The target is a KTSC domain-containing protein from Pontibacillus, possibly a single domain of it.

Target sequence: MVQTTQFDQRKWNLKTFDKIGYDHDEKRLYIFYLNGSIVEFSNIEEGMVFQFIVSINKESFVKDTFYRYFLNRVIYKEASLSC

Starting minibinder sequence: MIEFKNKEELLKFFTYELKKRGLSPEYISQLVDLLEGDENSWLAERMMKNPEYREAFLEAVDKQKEEEEQ

Modelled complex:
């Protein structure tokens, strides 16, 4: 079951996304981008999710940790918003 | 550790623990507000029932703090 966490964009200084999802059973993390895209990251342990939740610079964390070290794919792209 | 009977007790617990760690009031407010929000009720409920989940969250805070001190 995917459980979501919503962040206040203003408080967390987020510009590209404000919501993540985590499937504890499958160890998959989802980033819900404001443009309608959803990106999946594989093999994300719960401890890493907590590291992300508490991180001060979440957009850098996604780029420098999730994209850099974990398999990822776009699983949804909003057709009306994409070029 | 025992289960918390409501979200307010959980938030008081985290506020106390985060203050002990010397974190800024602004950062403490950001983390506590995250747990207070109805949109994240699953996280708060799990932490109310599971001390190991609370401990994992605080470990993540401690690790974040250590990395900033380097």
């Amino acid at each position: 079951m995917v459980q979501t966490t919503q962040f206040d964009q203003r408080k967390w200084n987020l510009k590209t996304f404000d919501k993540i999802g985590y499937d504890h059973d499958e160890k998959r993390l989802y980033i819900f981008y404001l443009n309608g895209s959803i990106v999946e990251f594989s093999n994300i342990e719960e401890g890493m999710v907590f590291q992300f939740i508490v991180s001060i610079n979440k957009e850098s964390f996604v780029k420098d940790t999730f994209y850099r070290y974990f398999l990822n794919r776009v699983i949804y792209k909003e057709a009306s918003l994409s070029c | 550790m025992i289960e918390f009977k409501n979200k307010e007790e959980l938030l008081k617990f985290f506020t106390y623990e985060l203050k002990k760690r010397g974190l800024s009031p602004e950062y403490i407010s950001q983390l506590v507000d995250l747990l207070e929000g109805d949109e994240n009720s699953w996280l708060a409920e799990r932490m109310m029932k599971n001390p190991e989940y609370r401990e994992a969250f605080l470990e993540a805070v401690d690790k974040q703090k250590e990395e900033e001190e380097q």

Every structure and binding outcome here is a computed prediction, with no laboratory measurement behind it.

## Step 1: Gln64 and Glu67

The prediction for Q64E+E67R was that binding went up. In the binder's helix 4, Gln64 had only grazed the target's Val54, Ser55 and Ile56, whereas Glu64 settled against them and hydrogen-bonded to the Ile56 backbone. Arg67 reached the target's Gln51 with a hydrogen bond that Glu67 had not made, and the binder's Glu68 met Ile56. Either change could explain the gain, and both entered the current lead.

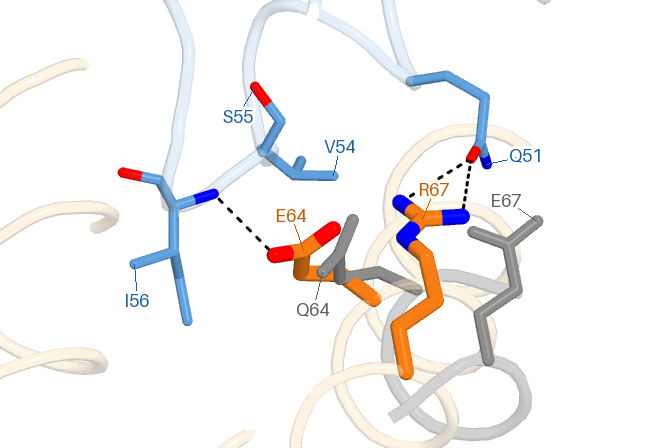
Q64E+E67R beside the target's Gln51, Val54, Ser55 and Ile56, with old side chains gray, new ones orange and target residues blue. Only one of the repeated predictions is pictured each time, with dashes for its possible hydrogen bonds; a bond that most other predictions lack is treated as absent in the text.

## Step 2: Arg46

R46L left the binder's predicted hold on the target much as it was in the current lead. Arg46, in helix 3, had formed a salt bridge with the target's Glu46, while leucine made no lasting contact. The binder's Met47 also left the target's Phe50. The bridge appeared dispensable, perhaps because water competes well for surface charges. The change was not kept.

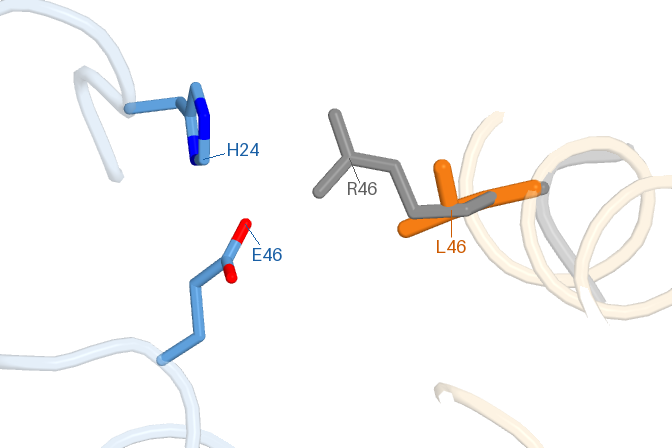
R46L with the target's His24 and Glu46.

## Step 3: Glu59 and Lys63

In silico, E59M+K63A did not appreciably alter affinity. In helix 4, Glu59 had brushed the target's Gln51 and Lys63 had rested against it. Neither replacement stayed in touch with the target, suggesting that these contacts contributed little. The current lead stood.

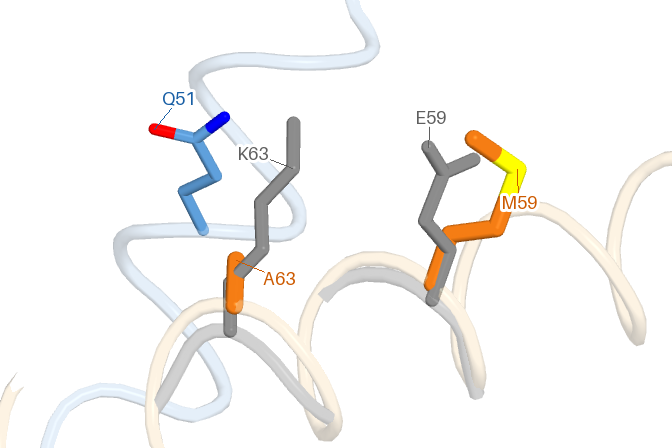
E59M+K63A near the target's Gln51.

## Step 4: Lys63

Introducing K63N gave no real shift in predicted binding. Asparagine, shorter and uncharged, lay against the target's Gln51 as lysine had. Together with the alanine result, this implied that position 63 needed neither length nor positive charge. Lys63 stayed.

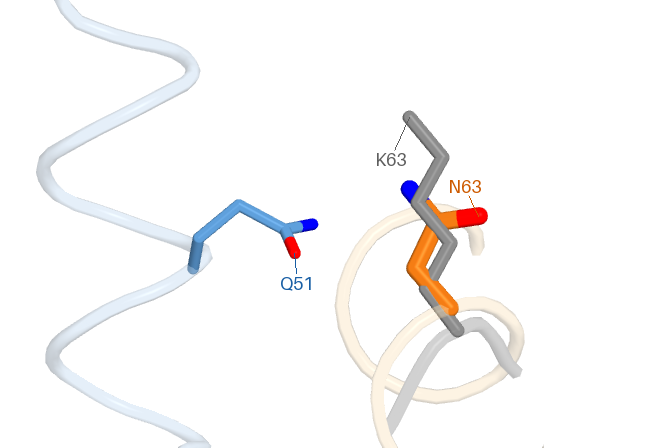
K63N beside the target's Gln51.

## Step 5: Arg46

Compared with the current lead, R46S produced roughly equivalent modelled binding. Serine gave up the salt bridge to the target's Glu46, and the binder's Tyr53 stopped leaning on that glutamate. A small polar residue thus served about as well as hydrophobic leucine, again suggesting an optional bridge. Arg46 was retained.

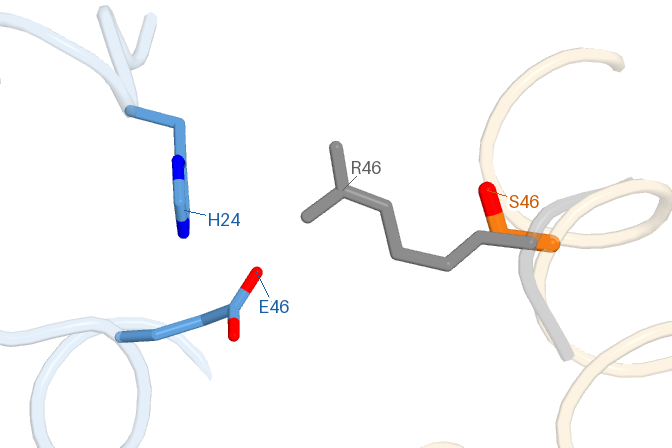
R46S with the target's His24 and Glu46.

## Step 6: Glu39

For E39Q, the computed verdict was that binding stayed flat. This binder loop residue lay against the target's Gln6 before and after the change. Glutamine keeps the shape of glutamate without its charge, so the contact probably did not depend on charge. The current lead was unchanged.

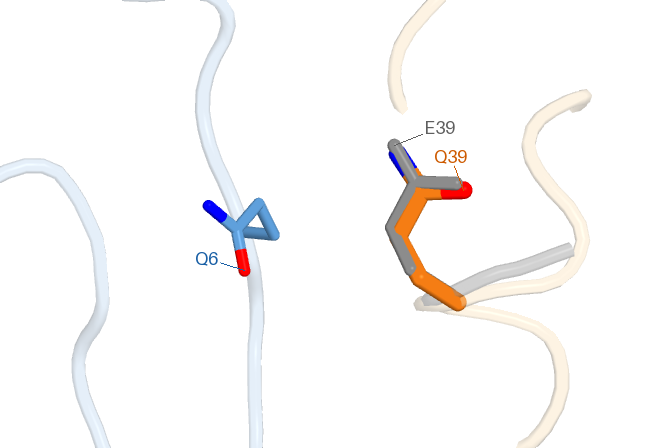
E39Q beside the target's Gln6.

## Step 7: Tyr27 and Leu34

Y27R+L34A loosened the binder's predicted grip. In helix 2, Arg27 preserved the tyrosine's hydrogen bond to the target's Val54 backbone and its contact with Ile56, but lost Trp12. Ala34 merely skimmed the target's Phe7 and Ile53, where leucine had sat firmly against Phe7.

Elsewhere, the binder's Asn40 lost its hydrogen bond to the target's Gln6 backbone and Glu64 drew back from Ile56, although Arg46 gained a hydrogen bond to the target's His24. Poorer coverage of the aromatic rings was a plausible cause, but neither change could be singled out. Both were dropped.

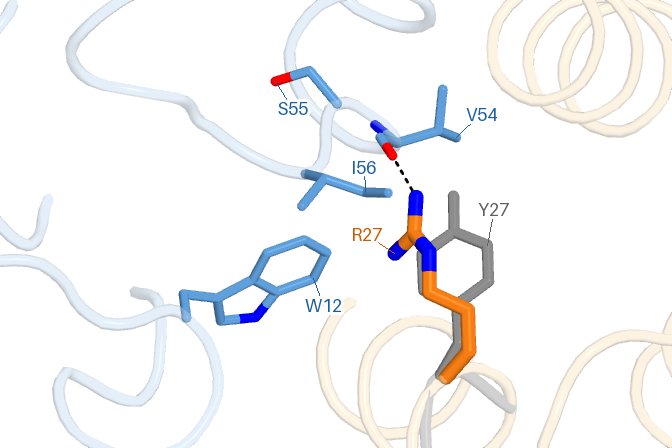
Y27R with the target's Trp12, Val54, Ser55 and Ile56.

## Step 8: Gln30 and Ala60

In the model, Q30P+A60G lowered affinity sharply. Pro30 still met the target's Lys11 and Trp12 but lacked the glutamine's hydrogen bond to the Lys11 backbone. In helix 4, Ala60 had nestled among the target's Phe50, Gln51 and Val54; glycine lost Phe50 and scarcely reached the others. Proline and glycine both tend to destabilize helices, so the damage could have come from either helix or from the missing alanine methyl group. The pair was rejected.

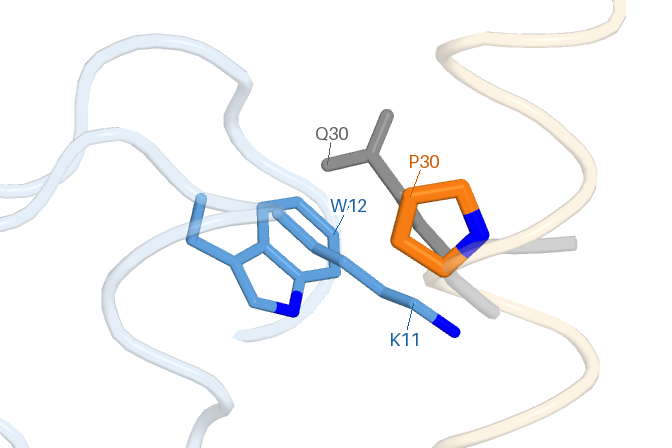
Q30P beside the target's Lys11 and Trp12.

## Step 9: Leu31 and Glu64

Introducing L31K+E64H brought a steep decline in predicted binding. Leu31, in helix 2, had touched the target's Trp12 and Val54, and Glu64 had hydrogen-bonded to the Ile56 backbone. The variant could not be placed reliably on the target, so its contacts were unknown. A charge in a hydrophobic site and the loss of the glutamate were both possible causes. Neither change was kept.

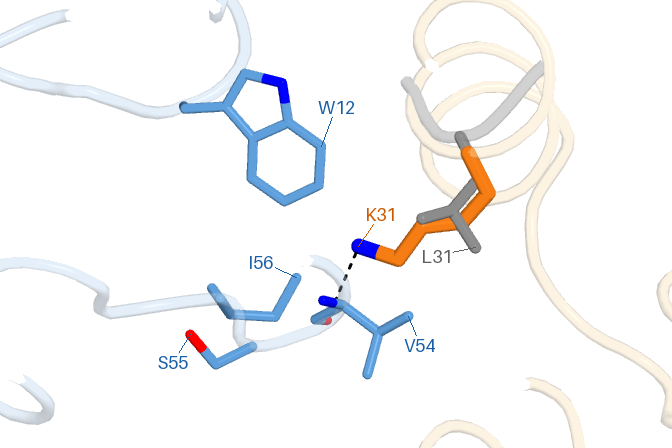
L31K with the target's Trp12, Val54, Ser55 and Ile56.

## Step 10: Phe57

Relative to the current lead, F57E produced looser modelled binding. Phe57, in helix 4, had covered the target's Phe50 and Val54, while glutamate reached only Phe50. The binder's Met47 and Lys63 also lost their contacts with Phe50 and Gln51, respectively. Burying a carboxylate against nonpolar side chains is costly, which likely explained the decline. Phe57 remained.

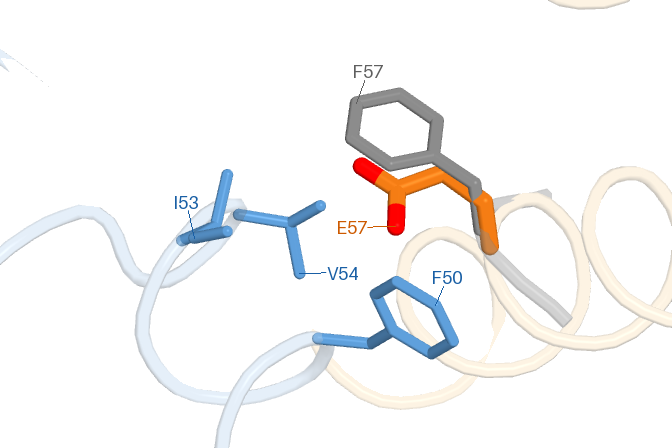
F57E facing the target's Phe50, Ile53 and Val54.

## Step 11: Asp33

The call for D33E was that predicted binding held level. Both acidic residues formed a salt bridge from helix 2 to the target's Lys11, whose flexible side chain presumably accommodated the extra methylene. The current lead kept Asp33.

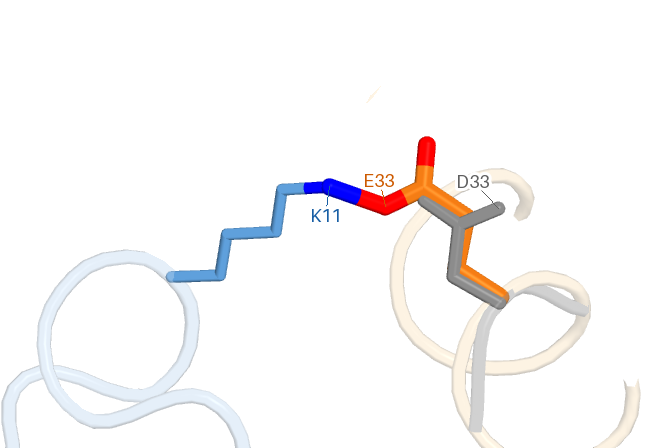
D33E beside the target's Lys11.

## Step 12: Tyr53

Y53K tightened the binder's computed hold on the target. In helix 4, tyrosine had hydrogen-bonded to the target's Glu46 and touched Phe50. Lysine gave up Phe50 but formed a salt bridge with Glu46. Contacts also appeared between the binder's Trp42, Arg46 and Phe57 and the target's His24, Glu46 and Ile53, respectively, while those of Met47 and Lys63 lapsed.

Since the bridge from Arg46 had seemed optional, the benefit may have come from this resettling as well as from charge pairing. Y53K joined the current lead.

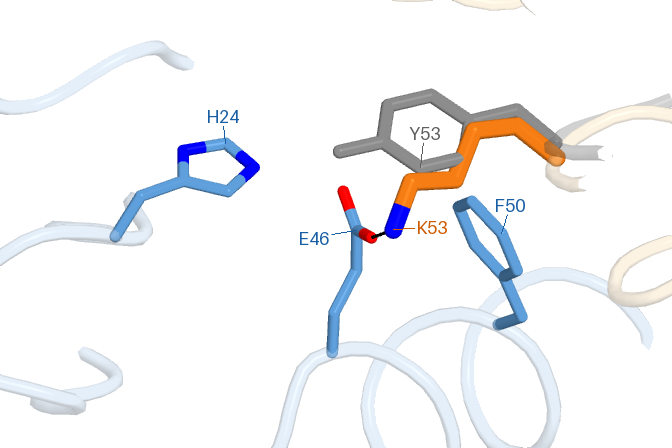
Y53K with the target's His24, Glu46 and Phe50.

## Step 13: Gln30 and Glu68

In silico, Q30L+E68L raised affinity. Leu30 lay against the target's Lys11 and Trp12 without the glutamine's backbone hydrogen bond. Near the end of helix 4, Leu68 only grazed the target's Ile56, which Glu68 had touched more fully. The binder's Tyr27 left Trp12, and Glu64 rested less on Ile56.

A helix-friendly, nonpolar leucine may have suited the tryptophan, though neither change was tested alone. The lost hydrogen bond, also missing with proline, was apparently not essential. Both changes were carried forward.

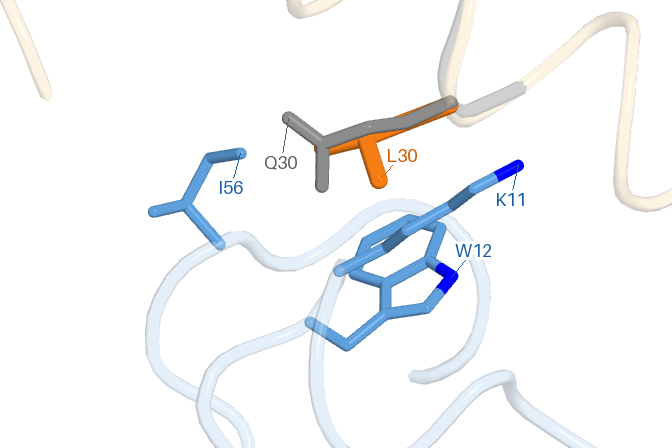
Q30L with the target's Lys11, Trp12 and Ile56.

## Step 14: Met1

Introducing M1P gave an improvement in predicted binding. Neither methionine nor proline at the binder's N-terminus made a persistent contact with the target, so the contacts did not explain the result. Pro1 became part of the current lead.

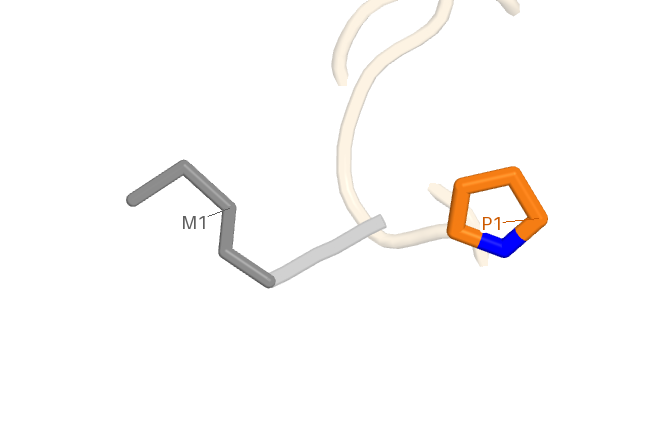
M1P, with the old binder overlaid on the new pose and no target residue close enough to show.

## Step 15: Asn40 and Arg46

Against the current lead, N40K+R46E produced weaker computed binding. The binder's loop residue Asn40 had touched the target's Thr5 and hydrogen-bonded to the Gln6 backbone. Lysine did neither, and neighboring Glu39 also left Gln6. At binder position 46, glutamate removed the salt bridge and put a like charge near the target's Glu46. Neutral residues had been tolerated there in an earlier lead, so repulsion or the lost loop contacts seemed likelier causes than the missing bridge. Both changes were discarded.

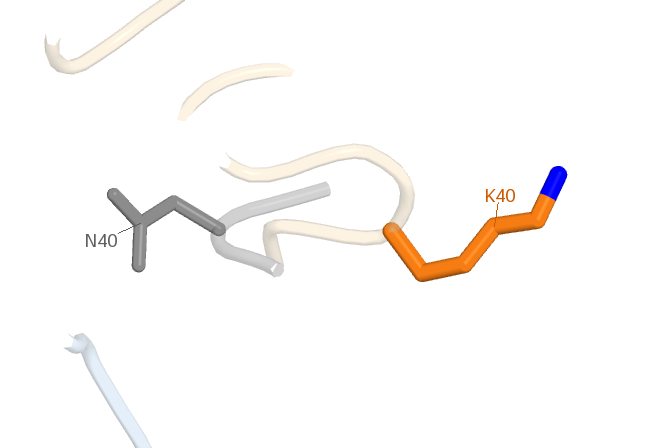
N40K, with the old binder superimposed on the new pose and no target residue near enough to draw.

## Step 16: Glu45

For E45D, the prediction was that binding stayed flat. This helix 3 position did not engage the target with either side chain, and shortening it preserved the charge. Glu45 stayed in place.

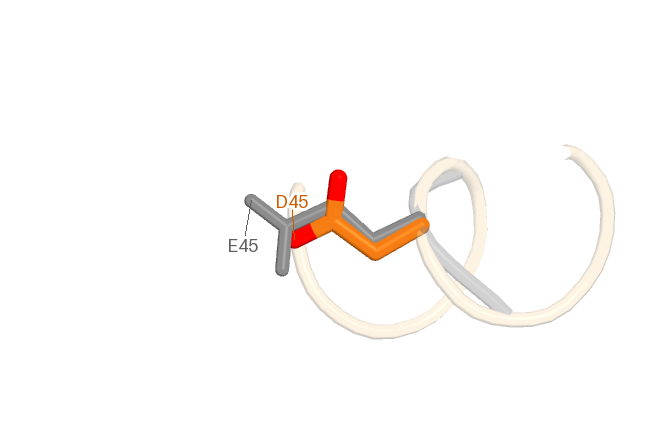
E45D, with no target residue close enough to show.

## Step 17: Asp62

D62E left the predicted hold about where it was. Neither acid reached the target from this helix 4 position. The binder's Leu43 picked up a contact with the target's Ile53, without evident benefit, and the change was not adopted.

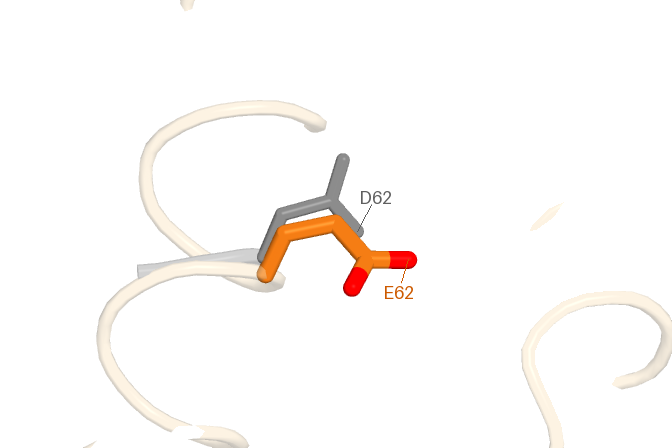
D62E, with no target residue near enough to draw.

## Step 18: Leu34

In the model, L34G greatly lowered affinity. Glycine removed the side chain that had rested on the target's Phe7. The binder's Asn40 traded its hydrogen bond to the target's Gln6 backbone for one to Thr5, and Trp42 slipped off the target's His24. The variant containing Ala34 had lost the same backbone bond, suggesting that leucine's bulk both covered Phe7 and helped seat the nearby loop. Glycine may also have weakened helix 2. Leu34 was retained.

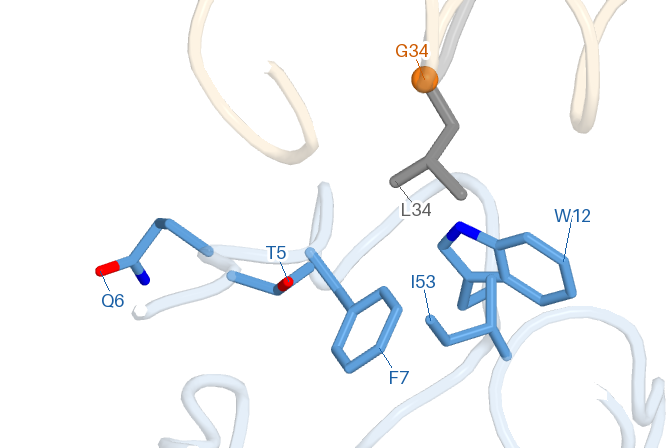
L34G with the target's Thr5, Gln6, Phe7, Trp12 and Ile53.

## Step 19: Phe57

Introducing F57V brought no clear shift in predicted binding. Valine kept the contact with the target's Phe50 but lost Ile53 and Val54, and the binder's Ala60 and Glu64 also eased off Val54. The binder's Trp42 and Leu43 met Ile53 instead, perhaps compensating. Set beside the glutamate result, this suggested that nonpolar character mattered more here than an aromatic ring. The current lead kept Phe57.

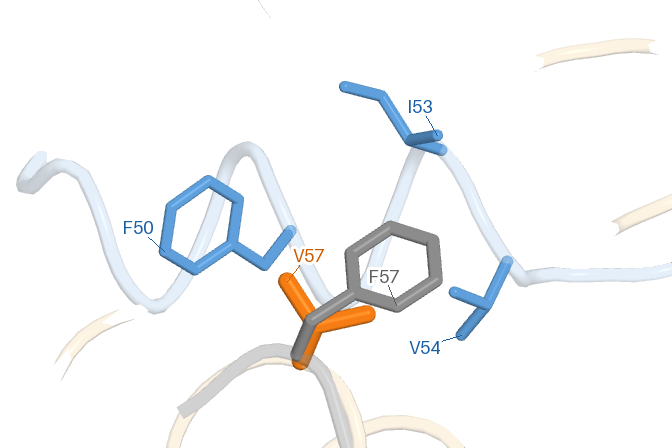
F57V facing the target's Phe50, Ile53 and Val54.

## The resulting design

The best design was the lead from step 14, carrying M1P+Q30L+Y53K+Q64E+E67R+E68L. It was predicted to bind far better than the starting minibinder, with a confidently modelled interface.

Final sequence: PIEFKNKEELLKFFTYELKKRGLSPEYISLLVDLLEGDENSWLAERMMKNPEKREAFLEAVDKEKERLEQ

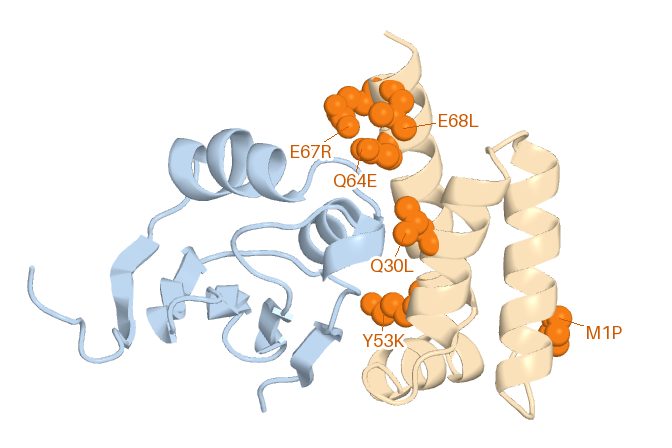
The whole final complex, with the target pale blue, the binder pale orange and side chains that differ from the start as orange spheres.

## What this target wants

The predictions favored nonpolar coverage of two target surfaces. Binder leucines at 30, 31 and 34 covered Trp12 and Phe7, while Phe57, Ala60 and Val61 lay along the target helix bearing Phe50 and Val54. The clearest single-change evidence supported keeping bulk at 34 and a nonpolar residue at 57, where valine sufficed.

Around these surfaces, the favored design hydrogen-bonded to the target's backbone: Tyr27 to Val54, Asn40 to Gln6, Trp42 to Thr4 and Glu64 to Ile56. Their individual worth was not isolated. Lysine was preferred to tyrosine at binder position 53, opposite the target's Glu46, and either acid at 33 paired with the target's Lys11. Arg67 and Leu68 arrived in favorable pairs but held no firm contact in the final model, and Pro1's benefit remained unexplained.

Binder positions 39, 45, 59, 62 and 63 tolerated the changes tried, as did 46 with neutral residues. The predictions argued against glycine at 34 and glutamate at 57. Less directly, from paired changes, they argued against proline or glycine in the contacting helices, positive charges at 27, 31 or 40, histidine at 64, and an acid facing the target's Glu46.